# Side-chain swaps in an antibody Fv against a Synechococcales nucleotidyltransferase domain-containing protein

Target, the nucleotidyltransferase domain-containing protein: MAPLDPHHAVLRRQWAAEVRQLEQRRLQLLSAAAEAAGCLRRRWPCLKEVWLFGSVLESKRFRRHSDIDLAVEGLAPADQSEAMGLVEQVLDRNLETAGEPGCSIDLVRLEDLDPHWRQRIRQRALQLA

Starting Fv, numbered sequentially along each chain: VH: DVQLQESGPSLVKPSQTLSLTCSVTGDSISSGDWSWIRKFPGNRLEYMGFVDYSGGADYNPSLKSRISITRDTSKNQYYLDLNSVTTEDTATYYCANDDLVYWGQGTLVTVSA VL: DIVLTQSPATLSVTPGNSVSLSCRASQSIEMNLHWYQQKSHESPRLLIKYIKYRLSGIPSRFSGSGSGTDFTLSINSVETEDFGMYFCQQDRQYPYTFGGGTKLEIK

Structure prediction before any mutation:
């Protein structure tokens, strides 16, 4: 058994300055991803859906170096590189304005995933505008 | 697919300890945090607390020293112990994951003499 | 503890009409407001996180709005499967708390 203070989890989650700052970054990334999704839909009006998934939605798994994970439906494979670049531009701009370090992104087409992964993503994913 | 299932007695006498088990399938409990929530008659929900990935726990201050949440990673189960119960602890008890996306079906526990 | 006050307690509606459910926090919870549905004999189902973002599979007739202390869940053109309890929940400050619920029932 680790010799940790029994209140360690509370301090990490609510009261510790490090935990609060990490949570603030997580929510800033969520907001930036929502903006990026809007830009994606304006550039490709035929997109069916844009979802946010992964550790950004999970406060206990999220870390300062965590990726932004986006899934799209209805994006042609040939457009994936341009879509990635657009998301990177939006995130970089938002994080620079917030004085936050940059963030890696992962952009996947739902059509490229096997059915099991597709279902797992959909169960927890948030629909972005 | 992650599934949670509560089990334990449906009737507990006042002053005894209410003990419930949550069995988790489709994910390892060592990879996340796991919660207990209860719903009183009249539809009031109360977040009770959680056990974290390291086996540490944190509790709603309203339950103070009466509550203990523990886990057994070898059985992929986690547990609720609520001491010194009264009739006011009559509720439906739910287990759920950290961000409250996956819930068990709930188990009604009645505290009655 | 942060108190979430939901109103009305009960809302009777004819299918096809639209409704709005209110949740008010006793202090600012910023964007940390989430909405759940619970039908009879079922577990709570997460509908919307962070005020306005629907989970996958949630119909577009559900939408959320608000900020700070005042939040609204809107259901456009209520369908028969929408009847049940609706709860708001905050995770800005521990302990996490739920609203008292709004019961949506058929008129």
């Amino acid at each position: 058994m680790a010799p940790l203070d029994p209140h360690h989890a509370v301090l990490r989650r609510q009261w510790a300055a490090e935990v609060r700052q990490l949570e603030q970054r997580r929510l800033q990334l969520l907001s930036a991803a929502a903006e990026a999704a809007g830009c994606l839909r304006r550039r490709w009006p035929c997109l069916k859906e844009v979802w946010l998934f992964g550790s950004v939605l999970e406060s206990k798994r999220f870390r300062r170096h965590s990726d932004i994970d986006l899934a799209v439906e209805g994006l042609a494979p040939a457009d994936q590189s341009e879509a990635m670049g657009l998301v990177e531009q939006v995130l970089d701009r938002n994080l620079e304005t917030a004085g936050e370090p940059g963030c890696s992104i992962d952009l996947v087409r739902l059509e490229d995933l096997d059915p099991h992964w597709r279902q797992r993503i959909r169960q927890r994913a948030l629909q972005l505008a | 697919d992650v599934q949670l299932q509560e089990s334990g007695p449906s009737l507990v006498k006042p002053s005894q300890t209410l003990s419930l088990t949550c069995s988790v399938t489709g994910d390892s409990i060592s990879s996340g945090d796991w919660s207990w929530i209860r719903k009183f008659p009249g539809n009031r929900l109360e977040y009770m607390g959680f056990v974290d990935y390291s086996g540490g726990a944190d509790y709603n201050p309203s339950l103070k020293s009466r509550i203990s949440i523990t886990r057994d990673t070898s059985k992929n189960q986690y547990y609720l112990d609520l001491n010194s119960v009264t009739t006011e602890d009559t509720a439906t008890y739910y287990c759920a994951n950290d961000d409250l996306v996956y819930w068990g079906q709930g188990t009604l526990v009645t505290v009655s003499a | 503890d942060i108190v979430l006050t939901q109103s009305p307690a009960t809302l009777s509606v004819t299918p096809g009409n639209s409704v709005s459910l209110s949740c008010r926090a006793s202090q600012s919870i910023e964007m940390n407001l989430h909405w759940y549905q619970q039908k009879s004999h079922e577990s709570p189902r997460l509908l919307i996180k962070y005020i306005k973002y629907r989970l996958s599979g949630i119909p577009s007739r559900f939408s959320g709005s608000g900020s700070g202390t005042d939040f609204t869940l809107s259901i456009n053109s209520v369908e028969t499967e929408d009847f049940g309890m609706y709860f708001c929940q905050q995770d800005r400050q521990y302990p996490y708390t739920f609203g008292g619920g709004t019961k949506l029932e058929i008129k």

All structures and binding outcomes here are computed predictions, with no experimental measurements behind them.

## VL K49Y and VL Y94Q

True or false: the mutant with VL K49Y and VL Y94Q binds less tightly than the starting design. True, it is predicted to bind far less tightly. Framework residue VL K49 rests against target L126, while VL Y94 has no consistent contact. The mutant yields no reliable pose, so neither swap can be singled out. The starting design remains the current lead.

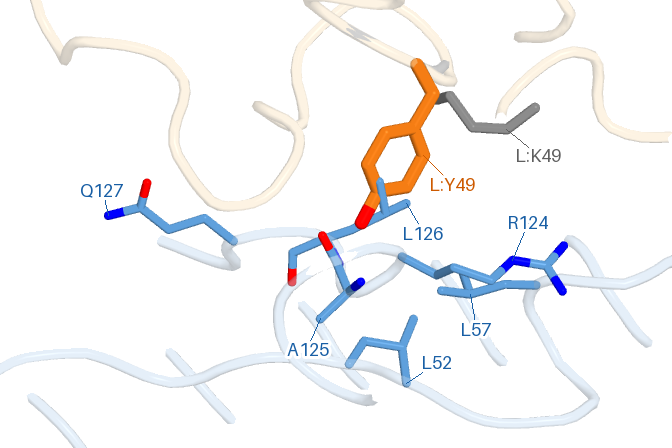
VL K49Y laid onto the earlier pose near target L57, R124 and L126, with the old side chain gray, the new one orange and target residues blue. Only one of the repeated predictions is pictured each time, with dashes for its possible hydrogen bonds; the text counts only contacts that most of the models share.

## VH F50W

Should I expect VH F50W to leave binding intact, or change it? Leave it intact, by prediction. Both rings lie against target K60, and VL Y96 gains a hydrogen bond to that lysine. The smaller ring seems sufficient, and the swap is not kept.

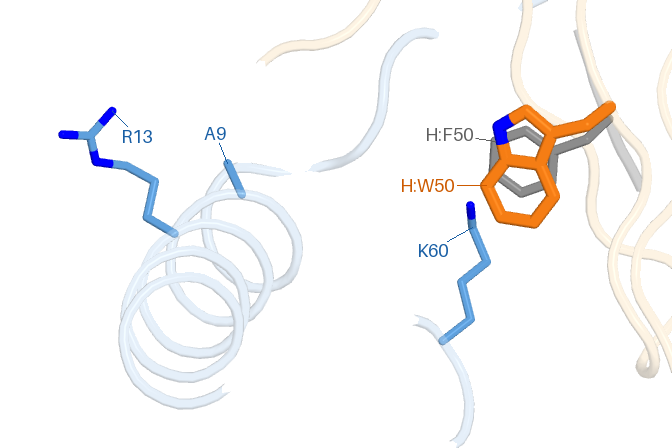
VH F50W with target A9, R13 and K60.

## VL N32L

Which direction does binding move with VL N32L? Upward, in the model. In CDR-L1, the asparagine only grazes target E23 and L27, whereas leucine settles against L27. A nonpolar side chain probably covers this greasy helix surface better than an amide does. This mutant becomes the current lead.

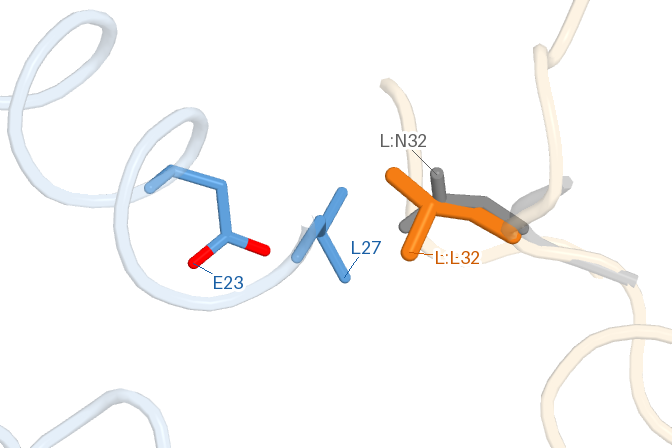
VL N32L with target E23 and L27.

## VH D99Y

Say whether VH D99Y raises binding. It doesn't; predicted binding falls sharply. In CDR-H3, D99 forms a salt bridge with target R124, while the neutral tyrosine leans on target E58 instead. VH Y102 also loses R124. VH D27 picks up a bridge to that arginine and VH F50 contacts target K60, but these apparently cannot replace the original charge pair. The aspartate stays.

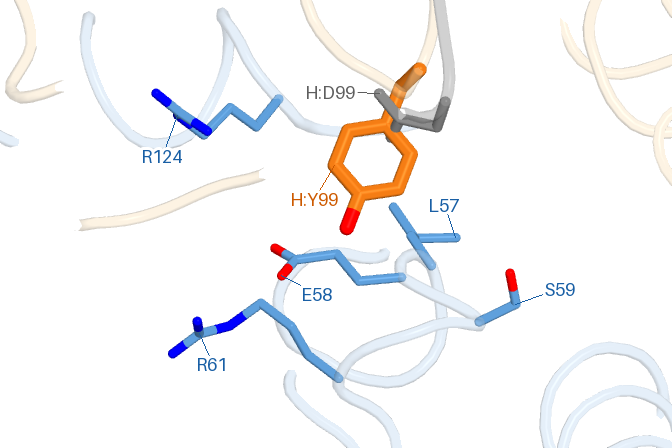
VH D99Y with target E58, S59 and R124.

## VH D33S

Suppose VH D33S is introduced: what happens to binding? Predicted binding stays put. The CDR-H1 aspartate bridges to target K60, which serine hardly reaches, and VH F50 gains contact with the lysine. This bridge looks dispensable, perhaps because VH D98 offers another acid nearby. The current lead is unchanged.

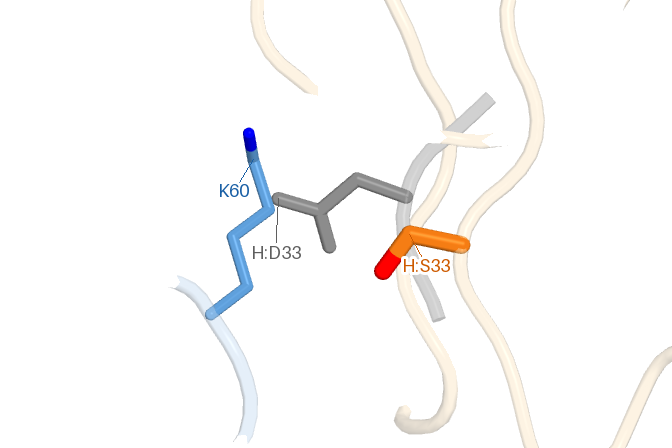
VH D33S with target K60.

## VH G32D and VH V101F

Does the mutant with VH G32D and VH V101F outperform the current lead at binding? Yes, it is predicted to. VH G32 has no lasting contact, but aspartate there forms a salt bridge with target R124. VH V101 only brushes target Q123, while phenylalanine lies against both Q123 and R124. VL L55 also gains contact with R124.

Pairing the arginine's charge and covering its long side chain could both help, and the credit cannot be divided. Both swaps enter the current lead.

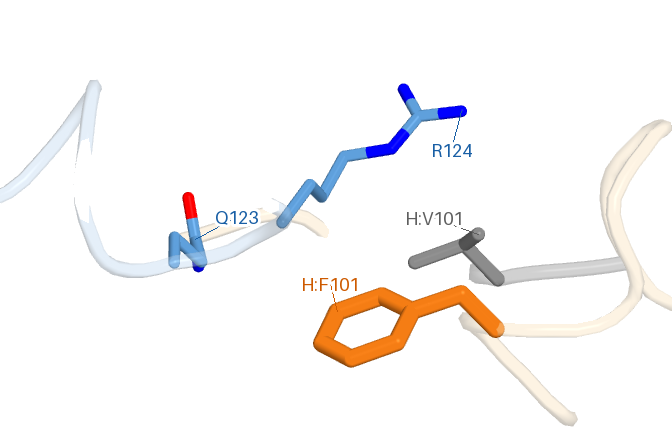
VH V101F with target Q123 and R124.

## VL Y50L

True or false: the VL Y50L mutant binds less tightly than the current lead. True, and the predicted loss is large. This CDR-L2 tyrosine hydrogen-bonds to target R26 and covers target L27, L30 and L126. Leucine retains only L30.

Elsewhere, VL Y53 loses target L30, VH S31 and D33 lose their links to target R61 and K60, and VH D32 sits near the like-charged target E58. The tyrosine appears to help seat the whole Fv, and it stays.

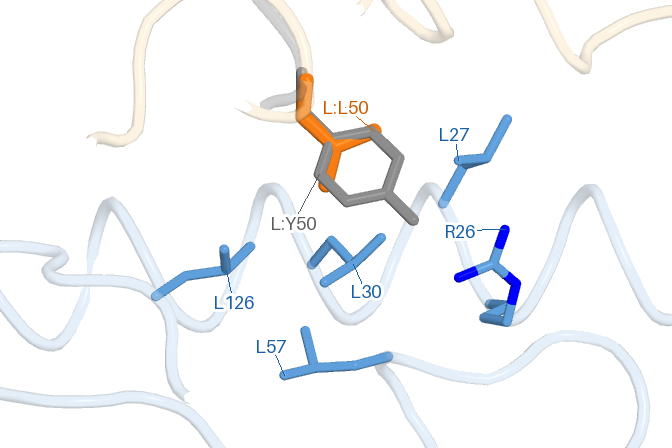
VL Y50L with target R26, L27, L30 and L126.

## VH D98E

Should I expect VH D98E to leave binding intact, or change it? The model leaves it about intact. The CDR-H3 aspartate touches target K60 and pairs with its charge, whereas the longer glutamate finds no stable partner. VH D33 loses its bridge to K60 too. Losing both at little cost suggests that these bridges contribute modestly. The swap is not adopted.

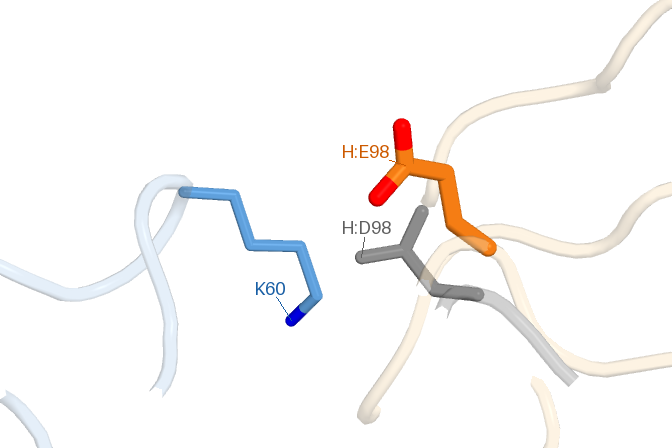
VH D98E with target K60.

## VH S30R

Which direction does binding move with VH S30R? Nowhere; the prediction stays flat. Serine and arginine alike only skim target R61 from CDR-H1, so the added charge probably stays too far out to matter. The current lead keeps its serine.

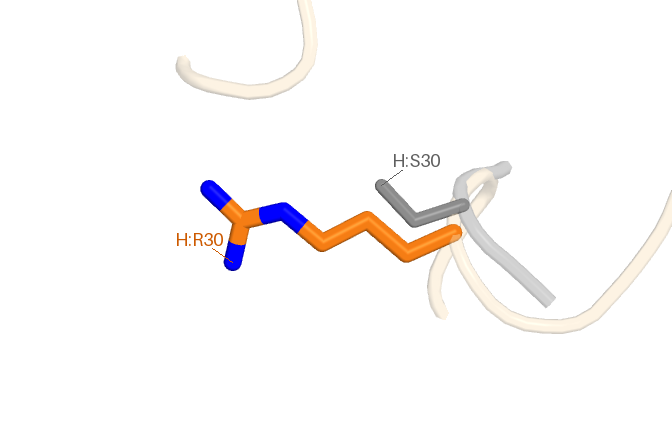
VH S30R, with no target residue close enough to be drawn.

## VL Y53D

Say whether VL Y53D raises binding. It doesn't; it greatly lowers predicted binding. In CDR-L2, Y53 covers a hydrophobic patch made of target L30, A34, L126 and L128. With aspartate, the model cannot place the Fv dependably. A short, charged side chain is presumably a poor substitute for a ring on this surface, and the swap is dropped.

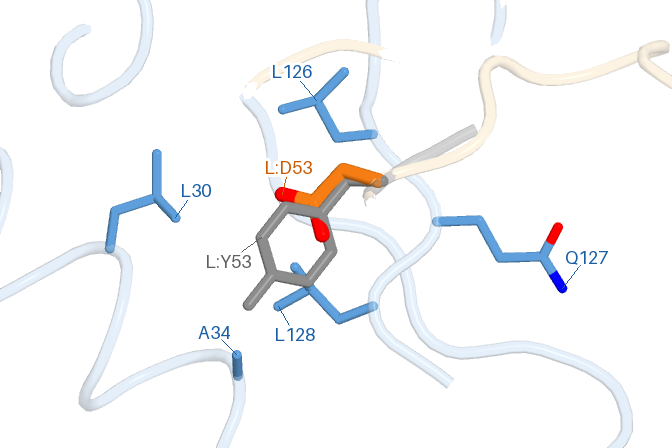
VL Y53D laid onto the earlier pose, with target L30, A34, L126 and L128.

## VH F101L

What happens to binding if VH F101L is introduced? It is predicted to hold steady. Leucine keeps the contact with target R124 but gives up Q123, and VL L55 loses its contact with R124. An aromatic ring therefore seems optional at this CDR-H3 position. The current lead retains phenylalanine.

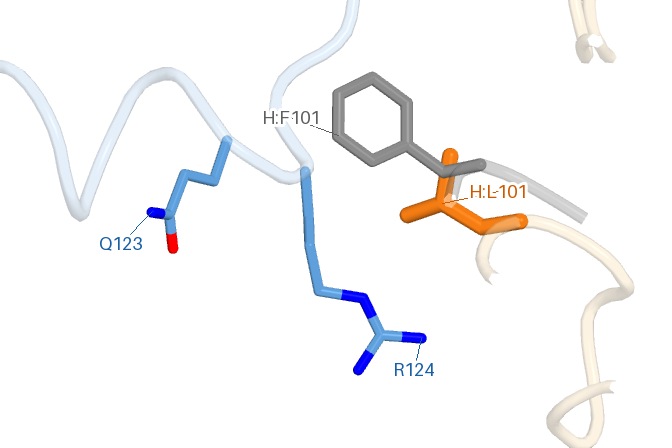
VH F101L with target Q123 and R124.

## VH F101N and VL Y50F

Does the mutant with VH F101N and VL Y50F outperform the current lead? No, it underperforms badly in the prediction. VH N101 scarcely meets target Q123 and R124, which the phenylalanine covers. VL F50 keeps target L30 and L126 but loses L27 and, lacking a hydroxyl, the hydrogen bond to R26.

VL L55 also loses target R124, and VH D99 sits close to the like-charged target E58. Either swap or both could be responsible, and neither is kept.

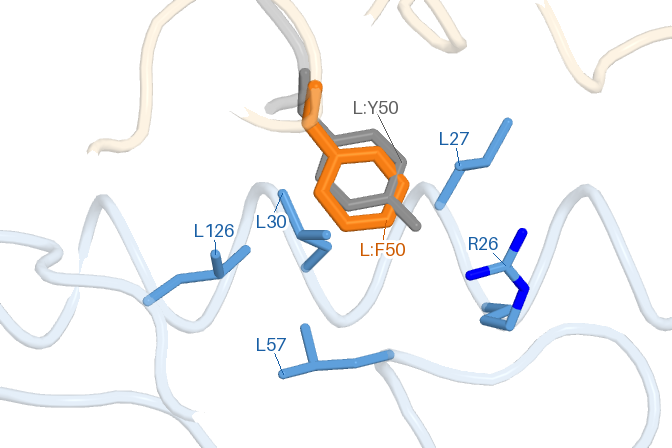
VL Y50F with target R26, L27, L30 and L126.

## VL L55G

True or false: the VL L55G mutant binds less tightly than the current lead. False; it is predicted to bind more tightly. The CDR-L2 leucine rests on target R124 and L126, while glycine makes a backbone hydrogen bond to target Q127.

VH contacts shift too. The backbones of V2 and G26 hydrogen-bond to target Q123 and R120 respectively, and D27 bridges to R120. Meanwhile VH S31 loses its bond to target R61, D33 its bridge to target K60, and D98 its packing against K60. Removing the side chain may let the Fv settle closer to the target's C-terminal stretch. This mutant becomes the current lead.

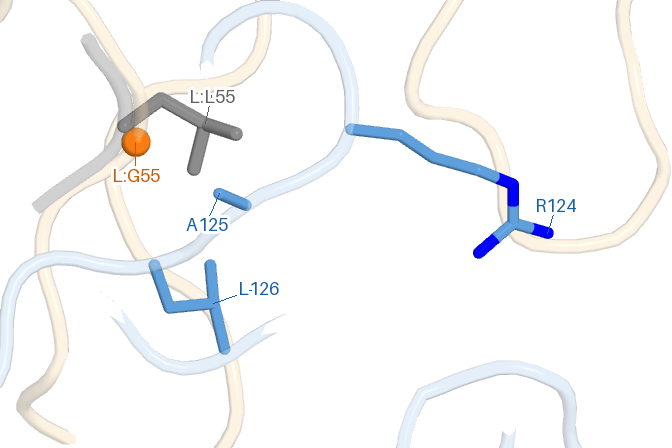
VL L55G with target R124, A125 and L126.

## VH F50Y

Should I expect VH F50Y to leave binding intact, or change it? Expect it to stay about intact. Tyrosine lies against target K60 just as phenylalanine does, and its hydroxyl finds no new target partner. As with tryptophan, one ring seems as good as another at this CDR-H2 site. The swap is not carried forward.

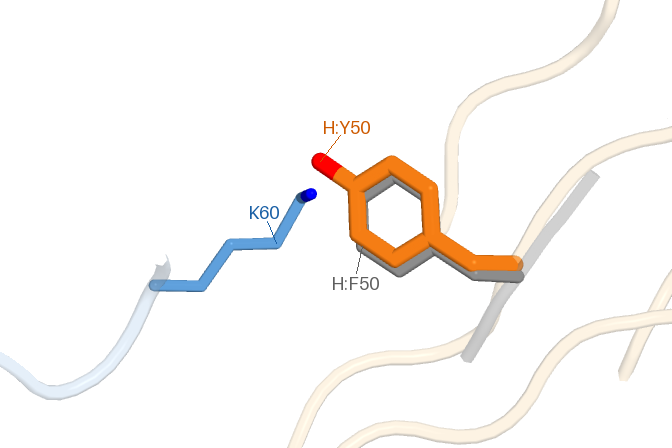
VH F50Y with target K60.

## VL Y50Q and VL Y96R

Which direction does binding move with VL Y50Q and VL Y96R? Steeply downward, by prediction. In the current lead, VL Y50 bonds to target R26 and covers three leucines, while VL Y96 hydrogen-bonds to target K60. The mutant has no trustworthy pose. Glutamine lacks the ring's broad nonpolar face, and arginine could repel K60, but the effects cannot be separated. Both tyrosines stay.

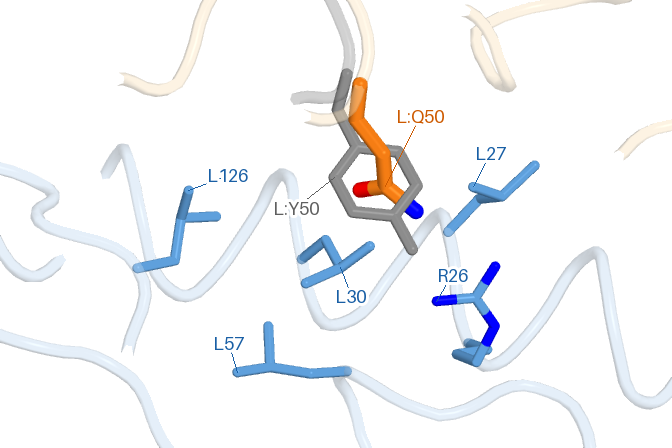
VL Y50Q with target R26, L27, L30 and L126.

## VL Y53F

Say whether VL Y53F raises binding. It doesn't; modelled binding is flat. Phenylalanine covers target L30, A34, L126 and L128 just as tyrosine does. The ring appears to do the work, with little help from the hydroxyl. The current lead stands.

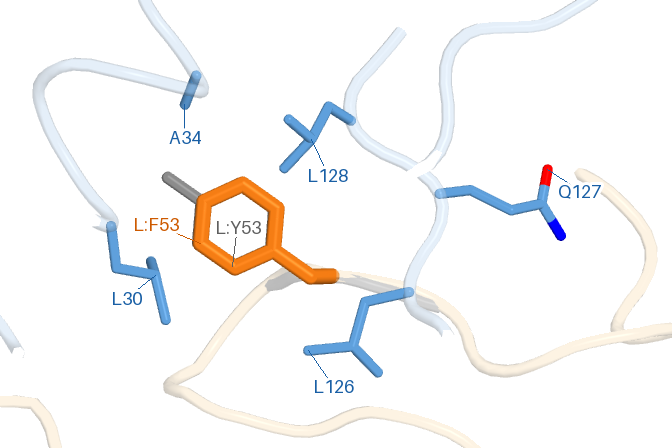
VL Y53F with target L30, A34, L126 and L128.

## VL Y53G

Suppose VL Y53G is introduced: what happens to binding? Predicted binding drops heavily. Glycine has no side chain to lay over target L30, A34, L126 and L128, and no credible pose emerges. Taken with the aspartate and phenylalanine mutants, this points to a need for a large hydrophobic surface here. The swap is discarded.

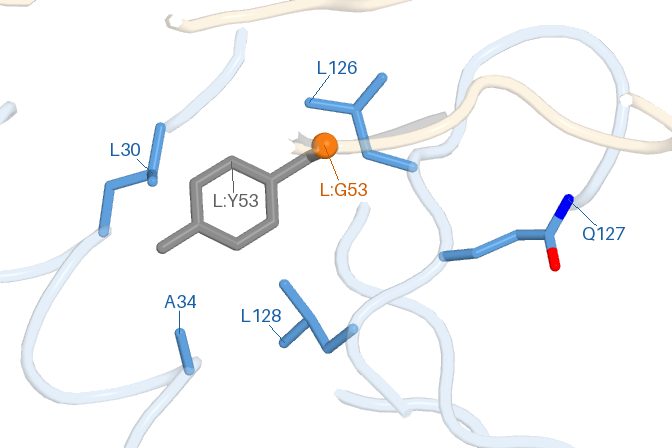
VL Y53G laid onto the earlier pose, with target L30, A34, L126 and L128.

## The resulting design

The best design carries VL N32L, VH G32D, VH V101F and VL L55G. It has a confidently modelled interface and is predicted to bind far better than the starting Fv.

Its sequence: VH: DVQLQESGPSLVKPSQTLSLTCSVTGDSISSDDWSWIRKFPGNRLEYMGFVDYSGGADYNPSLKSRISITRDTSKNQYYLDLNSVTTEDTATYYCANDDLFYWGQGTLVTVSA VL: DIVLTQSPATLSVTPGNSVSLSCRASQSIEMLLHWYQQKSHESPRLLIKYIKYRGSGIPSRFSGSGSGTDFTLSINSVETEDFGMYFCQQDRQYPYTFGGGTKLEIK

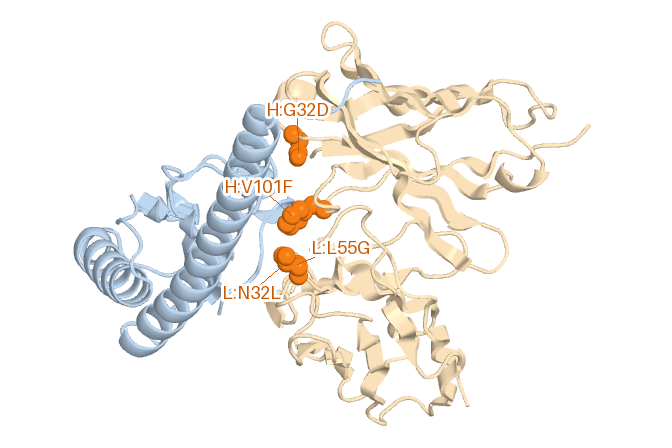
The whole final complex, with the target pale blue, the binder pale orange and the side chains that differ from the start as orange spheres.

## What this target wants from a binder

The predictions favor broad cover of the hydrophobic surface formed by target L27, L30, A34, L126 and L128. That means leucine at VL 32, tyrosine or phenylalanine at VL 53, and tyrosine at VL 50, where it also bonds to target R26. Beside this patch, they favor glycine over leucine at VL 55, whose backbone joins that of VL R54 in bonding to target Q127.

Around target R124, they favor aspartate at VH 99, along with the jointly introduced VH D32 and F101, although leucine serves about as well at VH 101. The region around target K60 and R61 is more forgiving, with single swaps at VH 30, 33, 50 and 98 making little predicted difference.

The predictions argue against removing the ring at VL 50 or VL 53, or trading VH D99 for tyrosine. VL K49Y with Y94Q, VH F101N with VL Y50F, and VL Y50Q with Y96R are also disfavored as pairs, with each swap's share unresolved.